Designing a nanobody against Helicobacter pylori phosphate acetyltransferase

This site on Helicobacter pylori phosphate acetyltransferase mixes long, positively charged side chains with aromatic and greasy ones, spread over helices and loops. A binder, here a nanobody, has to accommodate both kinds of chemistry at once. All structures and outcomes below are computed, and none has been checked by experiment.

The target sequence: MGLEKKAKKQIKKVVLPESEDERILKAAHRLNAMGAVGLILLGDKEAINSKNLNLNLENVEIIDPSTSHYREEFANSLYELRKSKGLSEQEAEQLVLDKTYFATMLVHSGYAHAMVSGVNHS

The starting nanobody: QVKLEESGGGLVQAGGSLRLSCAASGSTSRILDMGWFRQAPGKEREFVADIMGPGGLIYYADSVKGRFTIYRDNYKNTVYLQMNSLKPEDTAVYYCNATDLGTGRQYWGQGTQVTVSS

Predicted starting complex, target first:
């Protein structure tokens, strides 16, 4: 787990969904070294490790949306949020496999406090 | 604190066109799901169109598909609704809606009147 502040046990967690981007992995390394926040990377752990970037991602949680046990919960939550706008249950199940939607649902459900996104398309 | 301001409503003849604008101000680095609802007199507010935050997925109500187009200008933090082939049934107050997908919090504009005369 991470370090604790005595006031309380919640470590702020930040999700970084764009783990294919080396800039994101380098940012994760720098943030991990600071020790002030917990980090969640979305992606396949073996694919991330195979990039061999000599980065210290110790204590960084890596979640693959395609195999995560959160999938059902997040699909249901996304459906409830958007069913009035025409989203179907089947569409929600597919959308939560997308890293951006999965990260959004991590924040929505309280498992993360924030996400950092947007560098992969600049 | 996101604040929404609609514009572009007015009176138009059936078959005509209008473009609505909704400018978002406040913290604009947030992931916002932005769109439009409308409410005719005596009716419940109904969904019209929506464009999601990053990724830009777009949804339309069946009653407006093919006639209305939603799009966003990221530099202006503004979402637009182009309304073509307007019908008297489209007469309503149109409300901009934004949803912070991370918190589920919703924001609403004050509304802009669209009146389509036959």
């Amino acid at each position: 787990m991470g370090l604790e502040k005595k006031a309380k046990k919640q470590i702020k967690k930040v999700v970084l969904p764009e783990s294919e981007d080396e800039r994101i992995l380098k940012a994760a390394h720098r943030l991990n070294a600071m020790g002030a926040v917990g980090l969640i990377l979305l992606g396949d752990k073996e694919a991330i490790n195979s990039k061999n970037l000599n980065l210290n991602l110790e204590n960084v949680e890596i979640i693959d949306p395609s195999t995560s046990h959160y999938r059902e919960e997040f699909a249901n939550s996304l459906y409830e949020l958007r069913k009035s706008k025409g989203l179907s249950e089947q569409e929600a199940e597919q959308l939560v496999l997308d890293k951006t939607y999965f990260a959004t649902m991590l924040v929505h459900s309280g498992y993360a406090h924030a996400m950092v996104s947007g560098v992969n398309h600049s | 604190q996101v604040k929404l301001e609609e514009s572009g409503g007015g009176l138009v003849q059936a078959g005509g066109s209008l473009r609505l604008s909704c400018a978002a101000s406040g913290s604009t680095s947030r992931i916002l799901d932005m769109g439009w609802f409308r409410q005719a007199p005596g009716k419940e507010r109904e969904f019209v169109a929506d464009i999601m935050g990053p990724g830009g997925l777009i949804y339309y109500a069946d009653s407006v598909k093919g006639r209305f187009t939603i799009y966003r200008d990221n530099y202006k933090n503004t979402v637009y609704l182009q309304m073509n082939s307007l019908k008297p049934e489209d007469t309503a107050v149109y409300y901009c809606n934004a949803t912070d997908l991370g918190t589920g919090r919703q924001y609403w504009g004050q509304g802009t009147q669209v009146t389509v005369s036959s």

Numbering runs sequentially along each chain, without an antibody scheme. Mutations are always in the nanobody, whose binding loops are CDR1, CDR2 and CDR3. Each design is made from, and compared with, the best design so far.

The first design has proline in place of Ile31 (CDR1) and glycine in place of Leu101 (CDR3), and the predicted effect is negative. Ile31 rested on the target's Met115, while Leu101 grazed its Thr104 and His108. No reliable pose remains, perhaps because both mutations alter backbone flexibility.

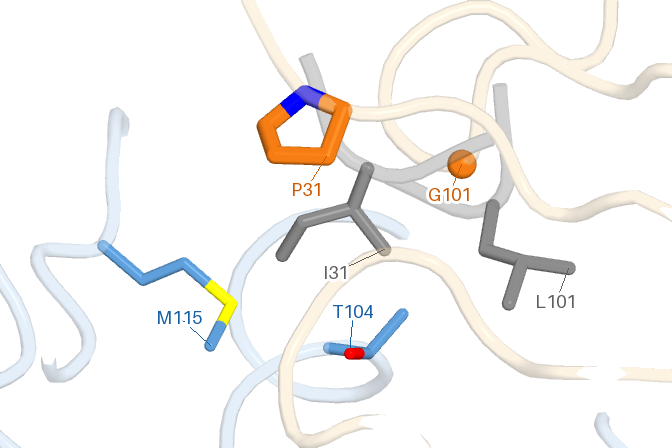
Proline at 31 and glycine at 101 near target Thr104 and Met115, with old side chains gray, new ones orange and target residues blue. Each close-up shows one of several predicted models, with close polar atoms joined by dashes; the discussion ignores those that don't recur across predictions.

Serine in place of Asp50 (CDR2), with asparagine in place of Gly104 (CDR3), is favored by the calculation. Asp50 formed salt bridges with target Arg82 and Lys85; serine instead hydrogen-bonds to the Lys85 backbone. Gly104 hardly reached the target's His108, whereas asparagine's amide bonds to it and Arg82. The pose shifts, bringing the nanobody's Leu32 and Asp33 against target Tyr101. These hydrogen bonds may outweigh the lost charge pairing, and this becomes the best design so far.

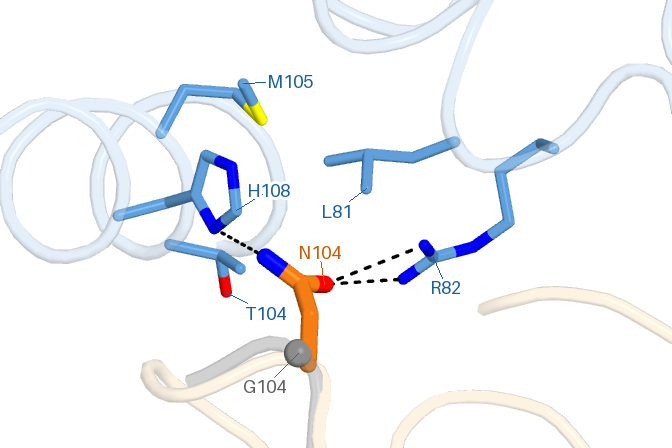
Asparagine at 104 near target Arg82 and His108, with the old binder overlaid on the new pose.

Phenylalanine in place of Asp33 (CDR1) and tyrosine in place of Met52 (CDR2) are strongly disfavored. Asp33 paired with the charge of target Arg82 and hydrogen-bonded to Tyr101, neither of which phenylalanine can do. Flexible Met52 fitted against the target's Arg82, Lys85 and Leu87. With rigid rings at both positions, no convincing pose emerges.

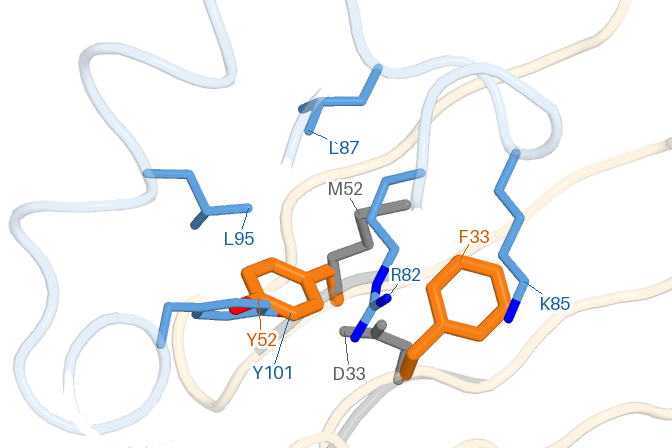
Phenylalanine at 33 and tyrosine at 52, overlaid on the earlier pose near target Arg82, Lys85 and Tyr101.

With tyrosine in place of Leu101 and glutamine in place of Gly102, both in CDR3, the predicted effect is negative. Tyrosine keeps leucine's contact with target Met115 and adds a backbone hydrogen bond to Thr104. Glutamine settles on target Val107, which glycine only brushed. These apparent gains leave the outcome unexplained.

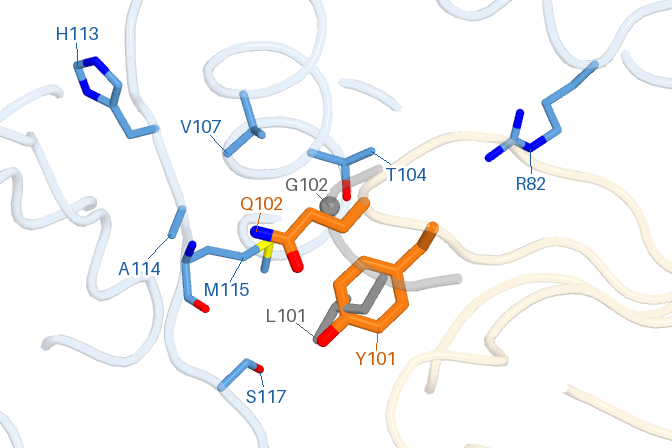
Tyrosine at 101 and glutamine at 102 near target Thr104, Val107 and Met115.

Isoleucine in place of Asp33 and histidine in place of Thr103 (CDR3) have a strongly negative predicted effect. The pose becomes uncertain. Thr103 only skimmed target His108, so losing the carboxylate beside target Arg82 is the likelier cause.

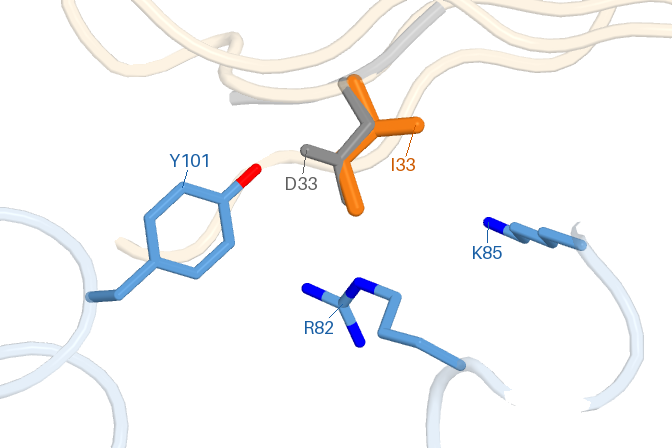
Isoleucine at 33, overlaid on the earlier pose near target Arg82 and Tyr101.

The calculation also strongly disfavors glutamine in place of Asp33 with threonine in place of Asn104. Both original residues engaged target Arg82. Glutamine is polar but uncharged, threonine has less reach than asparagine, and no dependable pose is found.

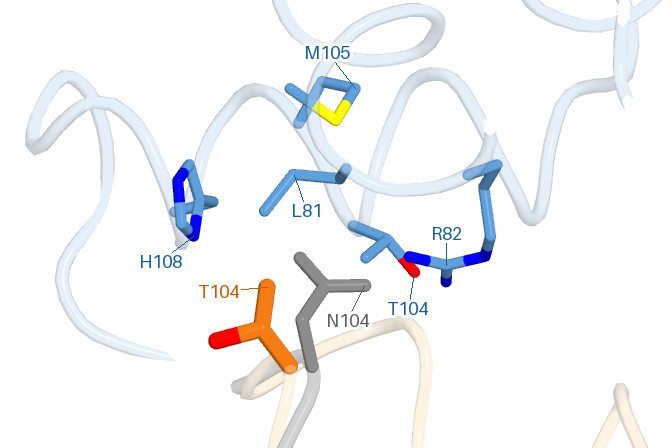
Threonine at 104, overlaid on the earlier pose near target Arg82 and His108.

Alanine in place of Asp33, alongside serine in place of Tyr59 (CDR2), is heavily disfavored. The salt bridge goes, as does the ring that covered target Gly86, Leu87 and Glu91, and the complex cannot be modelled with confidence.

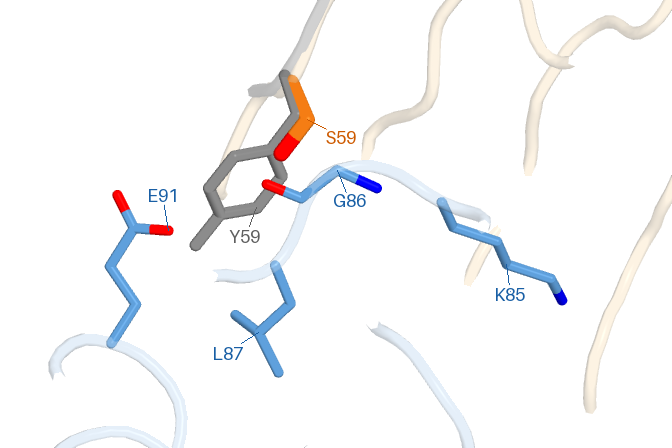
Serine at 59, overlaid on the earlier pose near target Gly86, Leu87 and Glu91.

For tryptophan in place of Tyr59 and valine in place of Asn97 (CDR3), the predicted effect is strongly negative. Valine cannot make asparagine's hydrogen bond to target Lys85, and tryptophan may crowd the adjoining target loop. No reliable pose results.

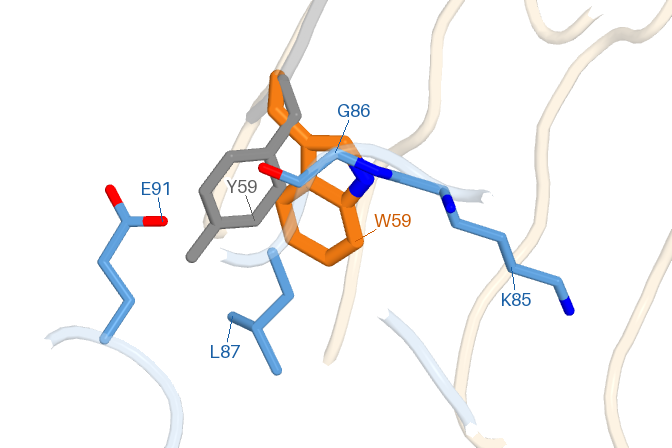
Tryptophan at 59, overlaid on the earlier pose near target Gly86 and Leu87.

Leucine in place of Met52 and arginine in place of Thr99 (CDR3) are strongly disfavored. Thr99 lay against target Arg82 and hydrogen-bonded to Lys85, so arginine probably meets repulsion there. Branched leucine may also fit less readily than methionine, but without a credible pose the causes cannot be separated.

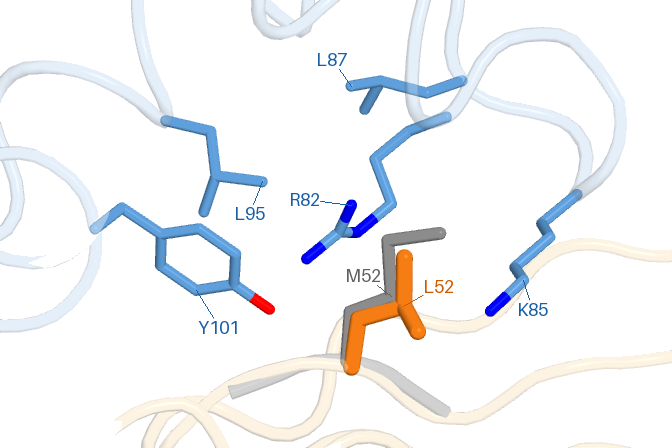
Leucine at 52, overlaid on the earlier pose near target Arg82, Lys85 and Leu87.

Valine in place of both Gly53 and Leu57 (CDR2) leaves the prediction essentially unchanged. Position 53 loses its backbone hydrogen bond to target Tyr101, while position 57 trades a faint touch on target Leu95 for contact with Tyr101. In the shifted pose, Asp33 leaves that ring and gains a salt bridge to target Lys85. Gains and losses seem to cancel, and neither valine is kept.

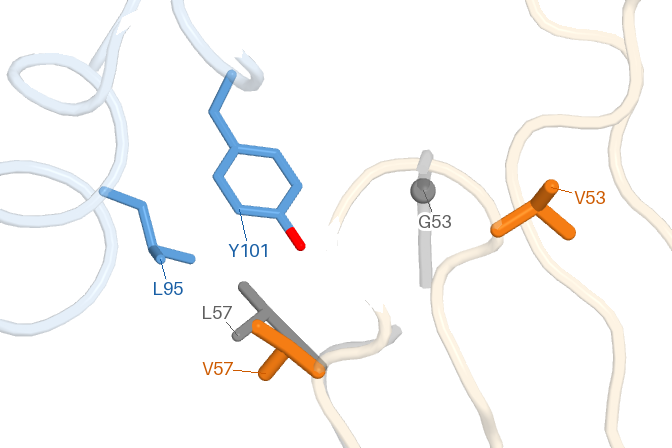
Valines at 53 and 57 near target Leu95 and Tyr101, with the old binder overlaid on the new pose.

Threonine in place of Leu32 (CDR1) and of Ser50 has a strongly negative predicted effect. Leu32 leaned on target Tyr101 and Thr104, and Ser50 bonded to the Lys85 backbone. Threonine retains serine's hydroxyl, but its extra methyl may not fit; the pose is unresolved.

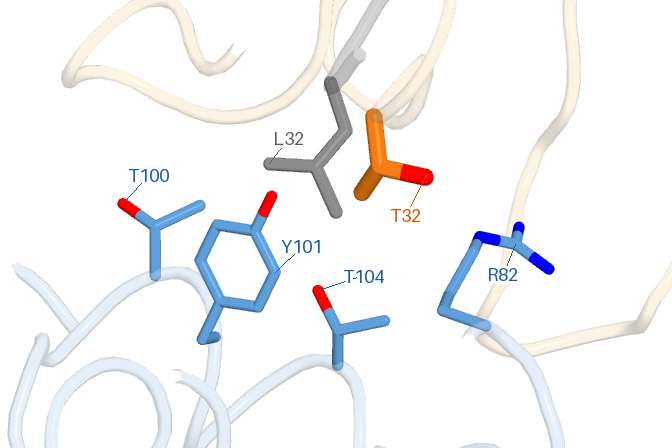
Threonine at 32 near target Tyr101 and Thr104.

The calculation favors asparagine in place of Leu32 with histidine in place of Gly56 (CDR2). Asparagine only grazes target Tyr101, and position 56 has no lasting contact before or after. The benefit may be indirect: Asp33 gains packing against target Arg82 and a backbone hydrogen bond with Lys85, while the nanobody's Arg30 meets target Met115. This is now the best design so far.

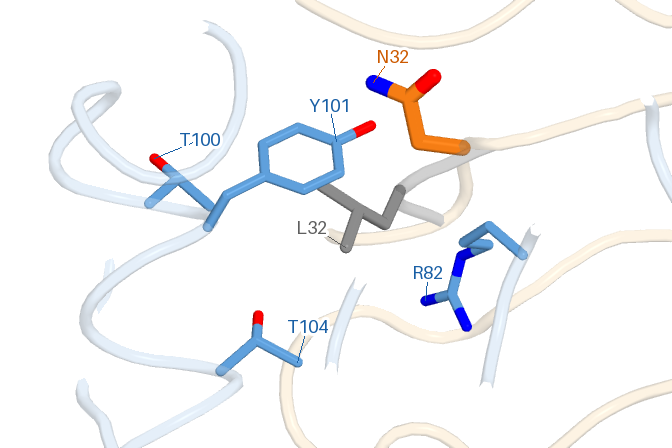
Asparagine at 32 near target Thr100 and Tyr101.

Leucine in place of Asn32, with isoleucine in place of Gly53, is strongly disfavored. Leucine nestles against target Thr100 and Tyr101, but position 53 loses its backbone bond to Tyr101. Asp33 also leaves that ring, though it gains a salt bridge to target Lys85. The contacts do not explain the size of the drop, since similar losses were tolerated with valine at 53.

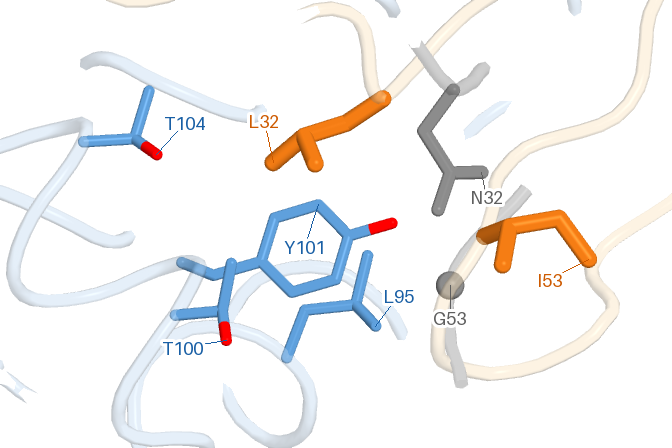
Leucine at 32 and isoleucine at 53 near target Thr100 and Tyr101.

When leucine in place of Asn32 comes with glycine in place of Asn104, the predicted effect is negative. The pose moves and leucine finds no steady partner. Glycine gives up the hydrogen bond to target Arg82, and Asp33 again loses target Tyr101, suggesting that these polar contacts help seat the nanobody.

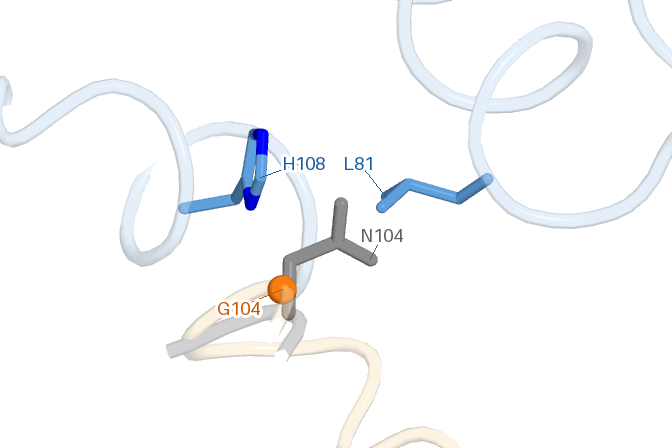
Glycine at 104 near target Leu81 and His108, with the old binder overlaid on the new pose.

Proline in place of Ser29 (CDR1) and glycine in place of Ser50 are heavily disfavored. Ser29 scarcely met target His121, but proline could distort the loop, and glycine removes the hydroxyl serving the target's Lys85 backbone. No trustworthy pose is left.

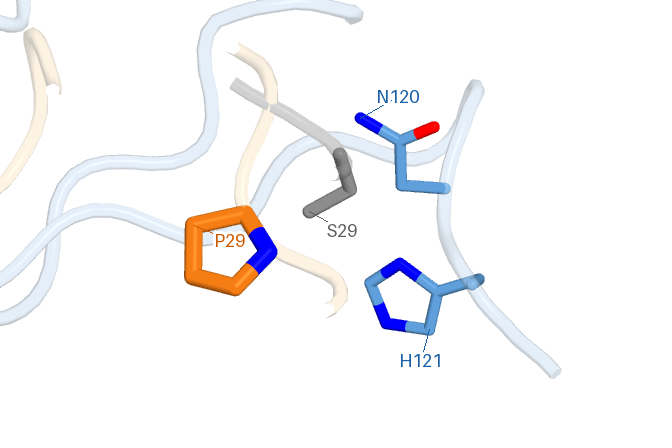
Proline at 29 near target Asn120 and His121.

Glutamine in place of Asn32 and phenylalanine in place of Gly102 have a strongly negative predicted effect. Glutamine remains marginal at target Tyr101. Phenylalanine covers target Met115, which glycine only skirted, but Arg30 loses that contact and Asp33 loses its packing on target Arg82 and backbone bond with Lys85. Extra bulk at the edge may disturb the center.

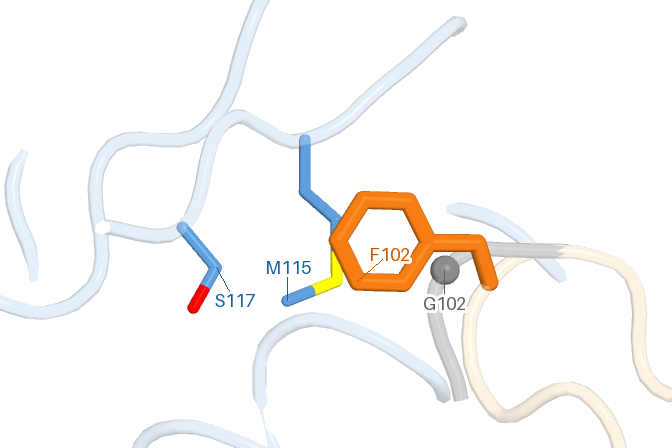
Phenylalanine at 102 near target Met115 and Ser117.

Threonine in place of both Ser29 and Asp33 is strongly disfavored by the calculation. Position 29 was peripheral, whereas Asp33 linked target Arg82, Lys85 and Tyr101. A hydroxyl probably cannot stand in for that carboxylate, and the pose is again uncertain.

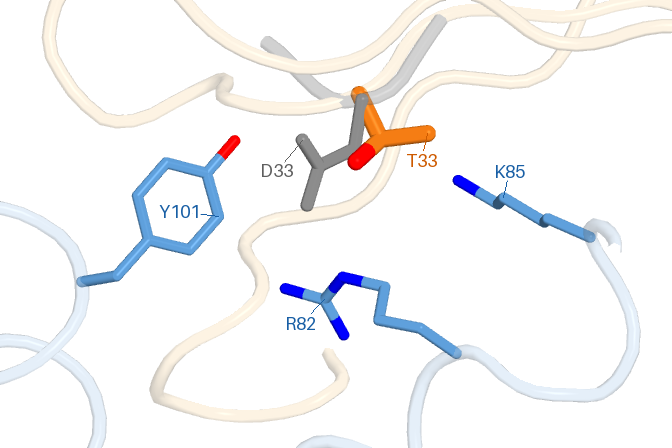
Threonine at 33, overlaid on the earlier pose near target Arg82, Lys85 and Tyr101.

With glutamate in place of Tyr59 and aspartate in place of Leu101, the predicted effect is strongly negative. Tyr59 hydrogen-bonded to target Glu91, which glutamate would likely repel. Leu101 lay on target Thr100 and Tyr101, where burying a charge could be costly. No dependable pose emerges.

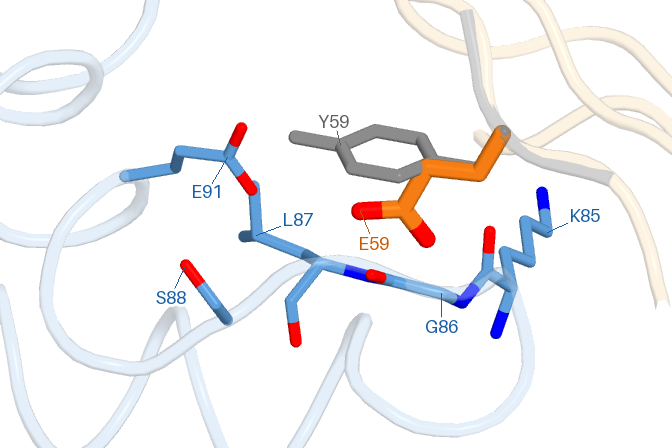
Glutamate at 59, overlaid on the earlier pose near target Leu87 and Glu91.

Leucine in place of Arg30 (CDR1) and valine in place of Tyr59 have a positive predicted effect. Position 30 moves from target Met115 to Ser117. Valine keeps contact with target Gly86 but gives up Leu87 and Glu91. Meanwhile Leu57 reaches target Glu91, and Asn32 hydrogen-bonds to target Tyr101. The smaller side chains may let their neighbors settle, though neither mutation can be credited alone. Both are kept.

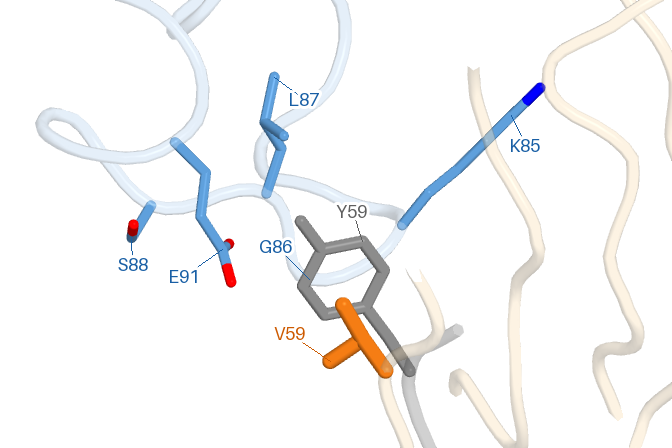
Valine at 59 near target Gly86, Leu87 and Glu91.

That design is the best overall, strongly favored over the start and with a confidently predicted interface. It carries Leu30, Asn32, Ser50, His56, Val59 and Asn104.

Its sequence: QVKLEESGGGLVQAGGSLRLSCAASGSTSLINDMGWFRQAPGKEREFVASIMGPGHLIVYADSVKGRFTIYRDNYKNTVYLQMNSLKPEDTAVYYCNATDLGTNRQYWGQGTQVTVSS

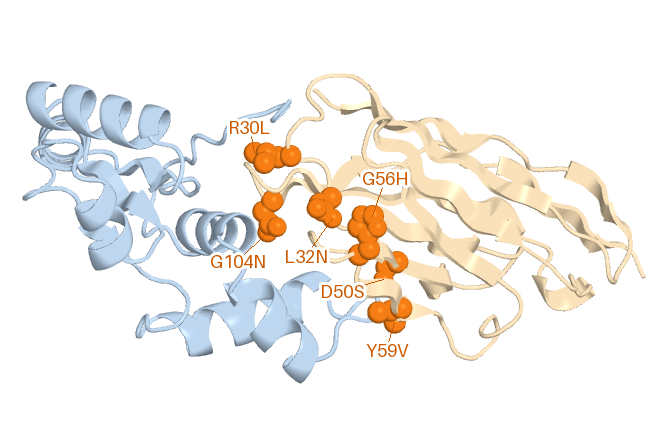
The final complex, with the target pale blue, the nanobody pale orange and mutated side chains as orange spheres.

The predictions favor an interface built around the target's Arg82, Lys85 and Tyr101. On the nanobody, keep the carboxylate of Asp33, which engages all of them; every replacement lost the pose, although each came with another mutation. Around it, compact, neutral hydrogen-bonding side chains are favored: Ser50, Asn97 and Thr99 for target Lys85, Asn104 for Arg82, and Asn32, with the Gly53 backbone, for Tyr101. Nonpolar residues complete the fit, with framework Phe37 and Phe47 against target Lys85, Met52 on Leu87, Val59 on Gly86, and Leu101 on Thr100 and Tyr101.

With the caution that all mutations came in pairs, the predictions argue against positive charge at 99, negative charge at 59 or 101, proline at 29 or 31, and large side chains at 102. Added contact seems of little value when it costs the polar network around Asp33.